The target is a DUF5103 domain-containing protein from a Bacteroidales bacterium.

Target sequence: MRNTVILILLLSLLSCDKEVYHNIPKNEKPLLKNNDTVAFMERESNVLDSFLINRTDDYTVSDKRYYQEYIILSYHKIGDNYSFEKFFVQHSANTNISIEGNYFPTYGNADPVDVTVNGIEYKSVFVRHAVNFSDSIPNTVYYSHQYGIIKYTYSDGRSYELINNIE

Starting nanobody, numbered sequentially along the chain: QVQLVESGGGLVQAGGSLRLSCAASGFISRNALMWWYRQAPGKEREWVAAILNGNGVTWYADSVKGRFTISRDNAKNTVYLQMNSLKPEDTAVYYCNVRDFKRRGGVSDYWGQGTQVTVSA

Computed backbone of the complex, before any changes:
Amino acid sequence: MRNTVILILLLSLLSCDKEVYHNIPKNEKPLLKNNDTVAFMERESNVLDSFLINRTDDYTVSDKRYYQEYIILSYHKIGDNYSFEKFFVQHSANTNISIEGNYFPTYGNADPVDVTVNGIEYKSVFVRHAVNFSDSIPNTVYYSHQYGIIKYTYSDGRSYELINNIE
Amino acid sequence: QVQLVESGGGLVQAGGSLRLSCAASGFISRNALMWWYRQAPGKEREWVAAILNGNGVTWYADSVKGRFTISRDNAKNTVYLQMNSLKPEDTAVYYCNVRDFKRRGGVSDYWGQGTQVTVSA
Repeated sequence: MRNTVILILLLSLLSCDKEVYHNIPKNEKPLLKNNDTVAFMERESNVLDSFLINRTDDYTVSDKRYYQEYIILSYHKIGDNYSFEKFFVQHSANTNISIEGNYFPTYGNADPVDVTVNGIEYKSVFVRHAVNFSDSIPNTVYYSHQYGIIKYTYSDGRSYELINNIE
Repeated sequence: QVQLVESGGGLVQAGGSLRLSCAASGFISRNALMWWYRQAPGKEREWVAAILNGNGVTWYADSVKGRFTISRDNAKNTVYLQMNSLKPEDTAVYYCNVRDFKRRGGVSDYWGQGTQVTVSA
């Protein structure tokens, strides 16, 4: 009787500790790594914006058994004397993009498209639009799961395009 | 460490042509952006043309489009600026610049010493 109670207790502990992981598919994970440099050039003026990537790979957890993988890419502008986060990208089941505190929602958008940027064809690019338009922030961002942000545009027609993604 | 040496400058009559060269010593990655800049007396330095090392995509200032051509020879580690239909307002010191956006190790920025181009009326 004592050994049966101990065995039942052990079996119940084992069954309560099973973990379920919901991982991002390998083909949806970015190739960008922590401390990578990315650079964009404005098409008409040739003004450069360059950024250091901060990457975080982690899990959120609900009820201690269900783990959802997420990846954060933070783009920190490389400036003269200042550094600040310009872009924030969080990918999990959905992709959430923020540019200088303005959101680019994932709902209501068209299917992804193929886009050529600086002579490189990017497949399955997600085009996202700002919730609130302003002259001082980008109104459209072009996002690739593998390569991150590849293009962003302002309401006045300025267009910044990724230049340093040559394999 | 990269060193850049420009050559090919000189005196030319309006309507003439010159070809500038910029020879690089050292490694330049495929993600480097190679530039020609110019600076006329009393003016700020301005960009003229750029080429992306790895795929050869080019950019030109409006003032030189159709007249100037940037190109590269990766075997010689050299960038060229072919300048045609030269005008007196093209008179300046021309500088080569390499900005290397390495995936790791940040951004490196190298300048040459410059070569004088003088276009007479």

The structures and binding outcomes here are all predictions, with no affinity measurements behind them.

## Mutant 1

Q: The starting nanobody is the first template, the design to beat, and has no reliable contacts with the target. What follows from phenylalanine in place of its Leu52 (CDR2) and asparagine in place of Arg99 (CDR3)?

A: Predicted affinity is lower, so the template stays. The mutant cannot be placed confidently either, leaving no contacts to explain the drop.

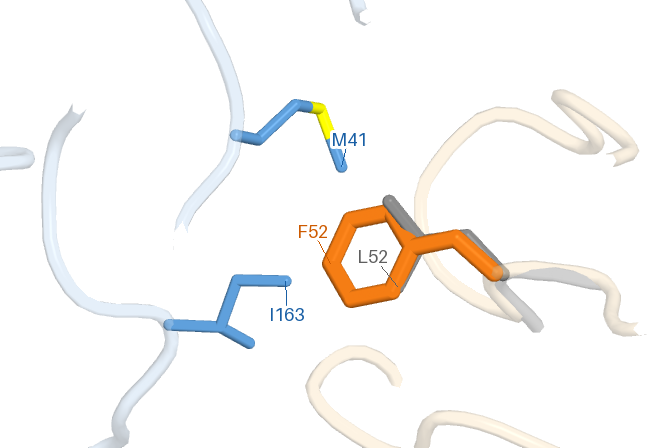
Phenylalanine in place of Leu52 with target Met41 and Ile163, the template overlaid on the mutant's pose (old side chain gray, new orange, target blue). Throughout, dashed lines are the polar contacts of just the one model drawn; the text counts only contacts that most of the models share.

## Mutant 2

Q: The template's Leu33 (CDR1) and Asn55 (CDR2) have no established partners. Does it help to put phenylalanine in place of Leu33 and aspartate in place of Asn55?

A: No, this is a poorer predicted binder. Its position remains uncertain, and the effects of added bulk and negative charge cannot be separated.

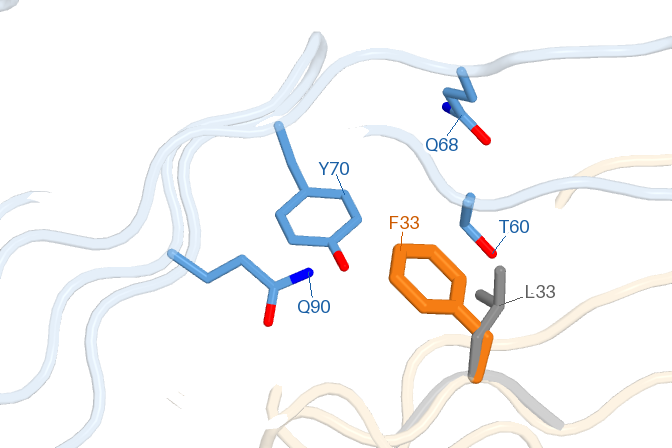
Phenylalanine in place of Leu33 with target Thr60, Gln68, Tyr70 and Gln90, the template overlaid on the mutant's pose.

## Mutant 3

Q: Neither Arg103 nor Arg104 in CDR3 has a dependable contact. What happens with glutamine in place of Arg103 and aspartate in place of Arg104?

A: The mutant is expected to be a weaker binder. The loop loses considerable positive charge, but without a trustworthy complex the cause stays open.

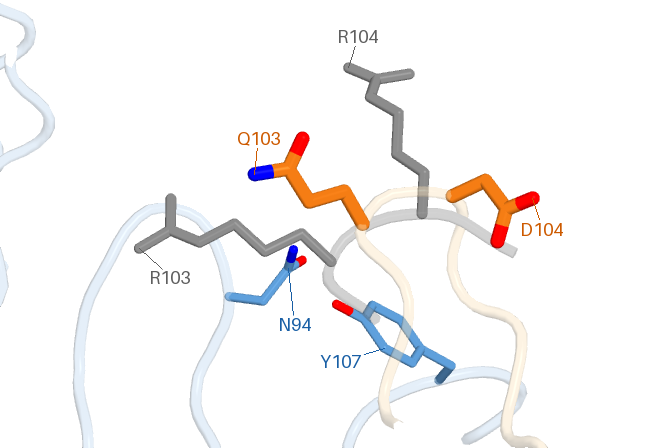
Glutamine and aspartate in place of Arg103 and Arg104 with target Asn94 and Tyr107, the template overlaid on the mutant's pose.

## Mutant 4

Q: How does the nanobody fare with serine in place of Asn31 (CDR1) and alanine in place of Gly106 (CDR3), both without assigned partners?

A: It has lower predicted affinity. No clear binding mode emerges to show why.

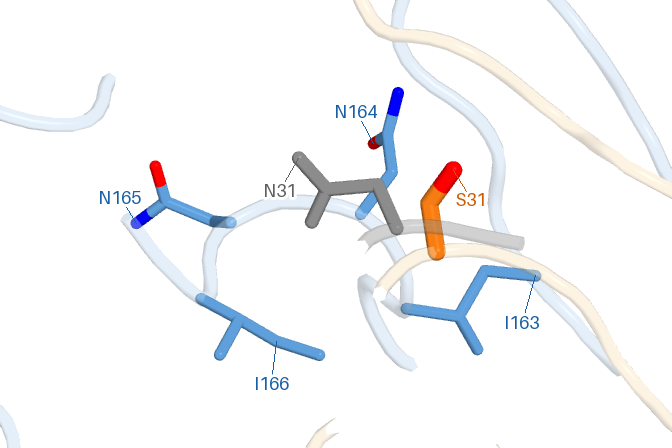
Serine in place of Asn31, with target Ile163, Asn164, Asn165 and Ile166.

## Mutant 5

Q: Glycine in place of Leu52 and isoleucine in place of Gly54 shift hydrophobic bulk along CDR2, whose contacts are undefined. What is the result?

A: A poorer predicted binder results, again with no settled position on the target. The starting design remains the template.

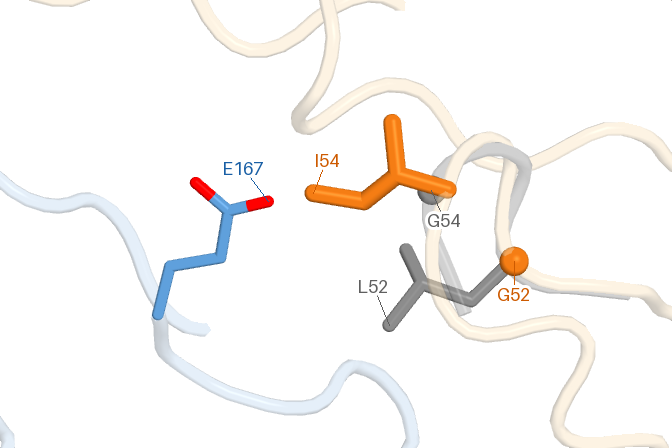
Glycine and isoleucine in place of Leu52 and Gly54 with target Glu167, the template overlaid on the mutant's pose.

## Mutant 6

Q: Glycine in place of Arg104 removes a CDR3 side chain that has no reliable partner in the template. Which way does predicted affinity move?

A: It is lower. This lone replacement suggests that arginine's charge or lesser backbone flexibility is useful, though neither model is firm enough to say.

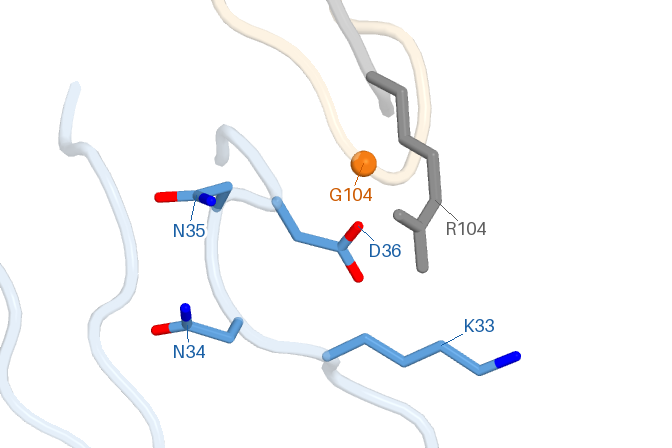
Glycine in place of Arg104, with target Lys33, Asn34, Asn35 and Asp36.

## Mutant 7

Q: Consider arginine in place of Gly54 (CDR2) and threonine in place of Arg103 (CDR3). Neither old residue has defined contacts. How does this pair compare?

A: Predicted affinity is higher, and the mutant becomes the template. It now docks in a credible position. Binder Arg54 rests against target Ile120 and forms a salt bridge with Glu167. Binder Thr103 lies against target Asp36 and Ile166, pairs its backbone with that of Thr37, and hydrogen-bonds to Asn164. Threonine favors an extended backbone, which may suit pairing with this target strand, but neither replacement can be credited alone.

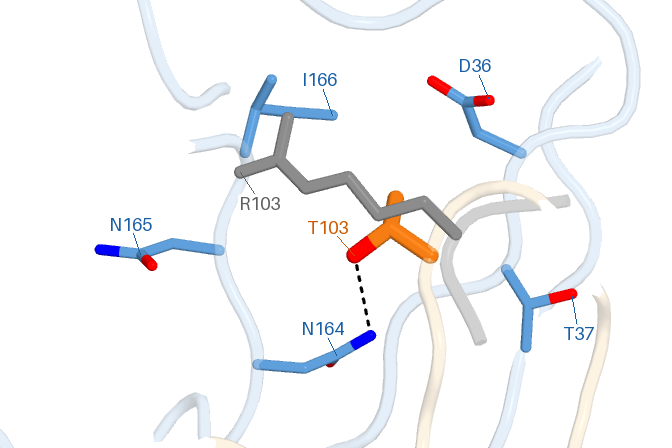
Threonine in place of Arg103, with target Asp36, Thr37, Asn164, Asn165 and Ile166.

## Mutant 8

Q: Binder Arg104 now forms a salt bridge with target Asp36, hydrogen-bonds to the Leu31 backbone, and touches Ile166 and the like-charged Lys33. What does serine in place of Arg104 do?

A: The mutant is expected to be a much weaker binder, and its placement becomes unreliable. Serine is short and neutral, so the lost bonds probably outweigh any relief from repulsion by target Lys33.

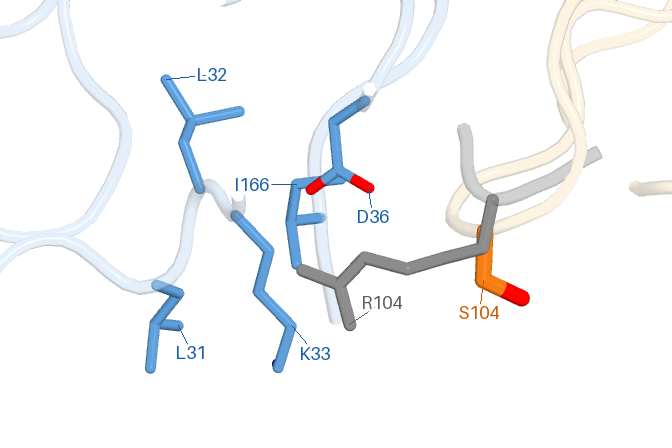
Serine in place of Arg104, with target Leu31, Leu32, Lys33, Asp36 and Ile166.

## Mutant 9

Q: Asn31 in CDR1 touches target Asn164 and hydrogen-bonds to the Asn165 backbone. Trp59 in CDR2 lies against target Met41 and Arg43 and hydrogen-bonds to the backbone of Glu42 and Arg43. What about leucine in place of Asn31 and isoleucine in place of Trp59?

A: Predicted affinity is far lower, and no convincing complex remains. Neither new side chain can form hydrogen bonds, a plausible cause, although either replacement could dominate.

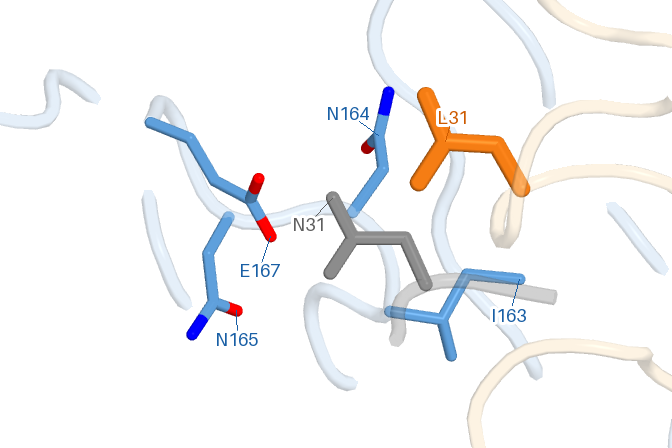
Leucine in place of Asn31, with target Ile163, Asn164, Asn165 and Glu167.

## Mutant 10

Q: Arg30 in CDR1 only grazes target Glu167, while Asn55 in CDR2 hydrogen-bonds to the backbone of target Asn118. What comes of serine in place of Arg30 and glycine in place of Asn55?

A: This is a better predicted binder, and both replacements join the template. Binder Ser30 still just brushes target Glu167, and Gly55 has no persistent partner, so the contacts do not explain the gain. Glycine might ease the CDR2 turn, but its effect is not isolated.

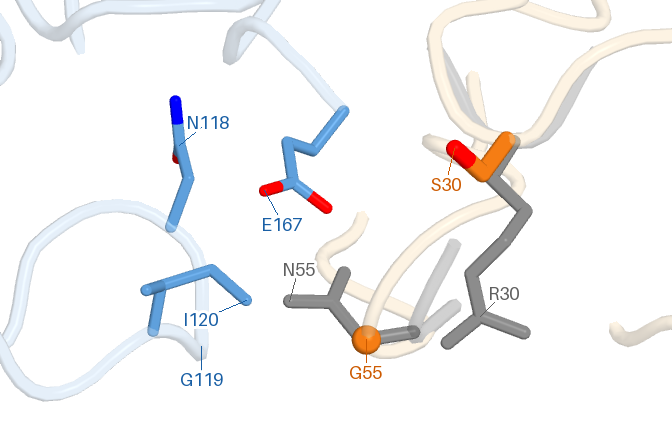
Serine and glycine in place of Arg30 and Asn55, with target Asn118, Gly119, Ile120 and Glu167.

## Mutant 11

Q: Leu33 in CDR1 meets target Met41 and Ile163, and Phe101 in CDR3 sits against target Ala39, Leu48 and Asn164. How do histidine in place of Leu33 and proline in place of Phe101 fare?

A: They give a much poorer predicted binder with no dependable docking. Histidine may be too polar for this largely hydrophobic patch, while proline removes an aromatic ring and constrains the backbone. Their separate shares are unknown.

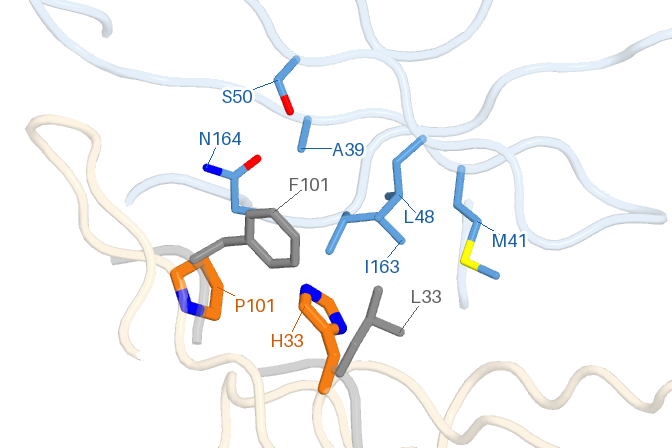
Histidine and proline in place of Leu33 and Phe101 with target Ala39, Met41, Leu48, Ile163 and Asn164, the mutant overlaid on the template's pose.

## Mutant 12

Q: Binder Thr103 contacts target Asp36 and Ile166 and hydrogen-bonds with Thr37 and Asn164. Serine in place of Thr103 keeps the hydroxyl and drops a methyl group. What is the effect?

A: Predicted affinity is lower. Binder Ser103 only skims target Asn165, Ile166 and Glu167, and the hydrogen bonds disappear. Threonine's branch probably both fills space and holds the backbone and hydroxyl in position.

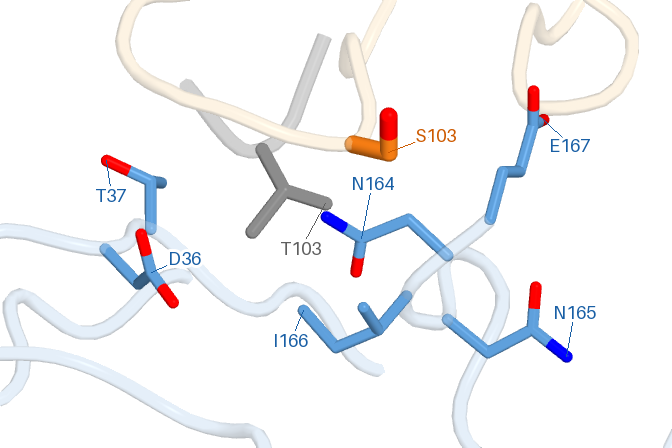
Serine in place of Thr103, with target Asp36, Thr37 and Asn164 through Glu167.

## Mutant 13

Q: In the template, Thr103 bonds with target Thr37 and Asn164, and Arg104 with target Leu31 and Asp36. What follows from tyrosine in place of Thr103 and leucine in place of Arg104?

A: A far weaker binder is expected, and its location on the target is uncertain. Tyrosine may be too large for threonine's niche, and leucine cannot form the salt bridge; either could account for the loss.

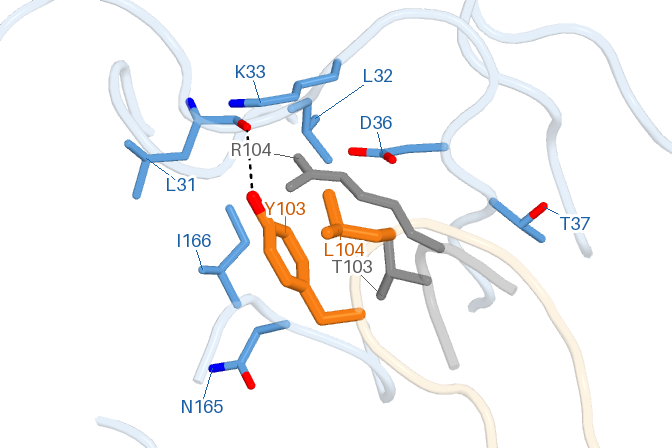
Tyrosine and leucine in place of Thr103 and Arg104, with target Leu31, Lys33, Asp36, Thr37 and Ile166.

## Mutant 14

Q: Binder Trp59 lies along target Met41, Glu42 and Arg43. How does aspartate in place of Trp59, bringing a negative charge toward that arginine, compare?

A: It makes a much poorer predicted binder that loses its defined position. Aspartate lacks the broad ring and its hydrogen-bond donor, and target Glu42 and Glu44 may repel it. A need for the ring would also fit mutant 9.

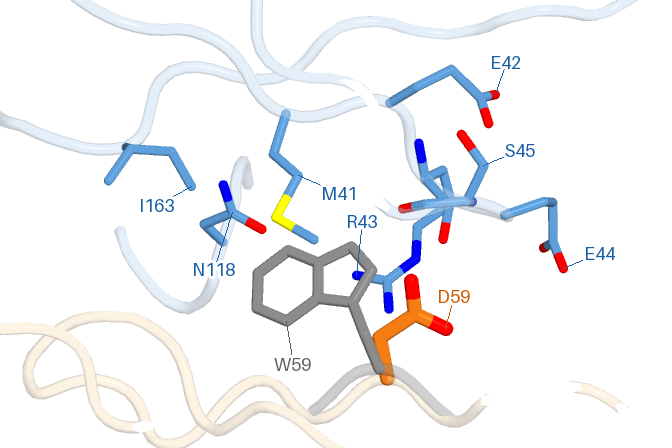
Aspartate in place of Trp59 with target Met41 through Ser45, the mutant overlaid on the template's pose.

## Mutant 15

Q: Valine in place of Leu33 shortens the CDR1 side chain that rests on target Met41 and Ile163. What happens?

A: Predicted affinity is higher, making this the template. Binder Val33 has only slight contact with target Ile163, but binder Trp35 gains a hydrogen bond to target Asn46 and contact with Leu48. The smaller, still hydrophobic side chain may let its neighbor settle closer.

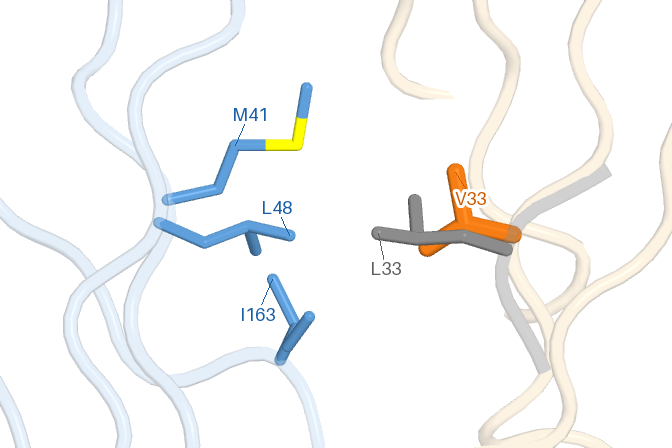
Valine in place of Leu33, with target Met41, Leu48 and Ile163.

## Mutant 16

Q: Binder Thr103 now also hydrogen-bonds to the backbone of target Asn165, and Arg104 retains its bonds to target Leu31 and Asp36. What about alanine in place of Thr103 and valine in place of Arg104?

A: This mutant is expected to be a much weaker binder, and it cannot be docked with confidence. Small nonpolar side chains presumably cannot sustain the polar network, though the two replacements are not tested separately.

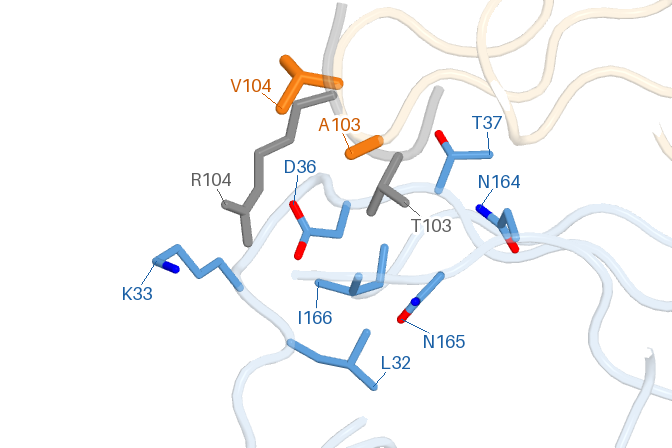
Alanine and valine in place of Thr103 and Arg104, with target Lys33, Asp36, Thr37 and Asn164 through Ile166.

## What the predictions favor

The best design is mutant 15, a far better predicted binder than the start, with a moderately confident interface. It carries the replacements Ser30, Val33, Arg54, Gly55 and Thr103.

Final sequence: QVQLVESGGGLVQAGGSLRLSCAASGFISSNAVMWWYRQAPGKEREWVAAILNRGGVTWYADSVKGRFTISRDNAKNTVYLQMNSLKPEDTAVYYCNVRDFKTRGGVSDYWGQGTQVTVSA

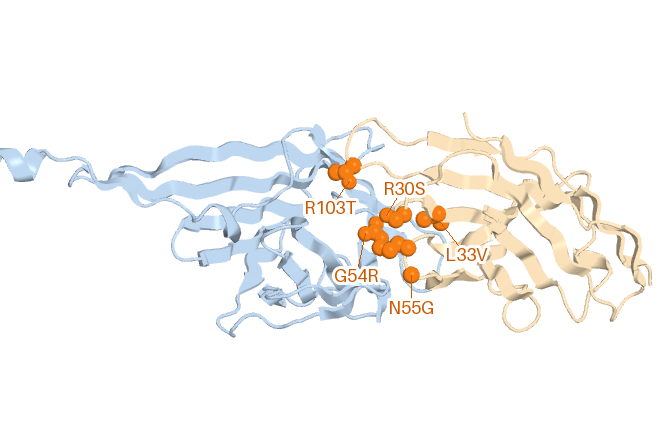
The final complex, with the target pale blue, the binder pale orange and side chains that differ from the start as orange spheres.

In CDR3, the predictions favor a small, branched, hydroxyl-bearing Thr103 beside target Thr37 and Asn164, and a long, positive Arg104 reaching target Asp36. Aromatic binder residues Phe101, Trp35 and Trp59 cover the target's hydrophobic Ala39, Met41, Leu48 and Ile163, with a compact nonpolar Val33 alongside. Single replacements support the preferences at binder positions 33, 59, 103 and 104.

The remaining preferences rest on paired replacements or modelled contacts. Polar Ser30 and Asn31 of the binder hydrogen-bond to target Glu167 in the final complex. Binder Arg54, next to the flexible Gly55, now lies against target Ile120 and Asn165 and bonds to the Ile163 backbone, without its earlier salt bridge. From the framework, Trp47 meets target Ser45 and Asn46, and Lys65 pairs with target Glu44.

The predictions argue against removing the binder's arginine at 104, trimming Thr103 even to serine, or trading Trp59 for a small acidic residue. More tentatively, they disfavor leucine at 31, histidine at 33 and proline at 101.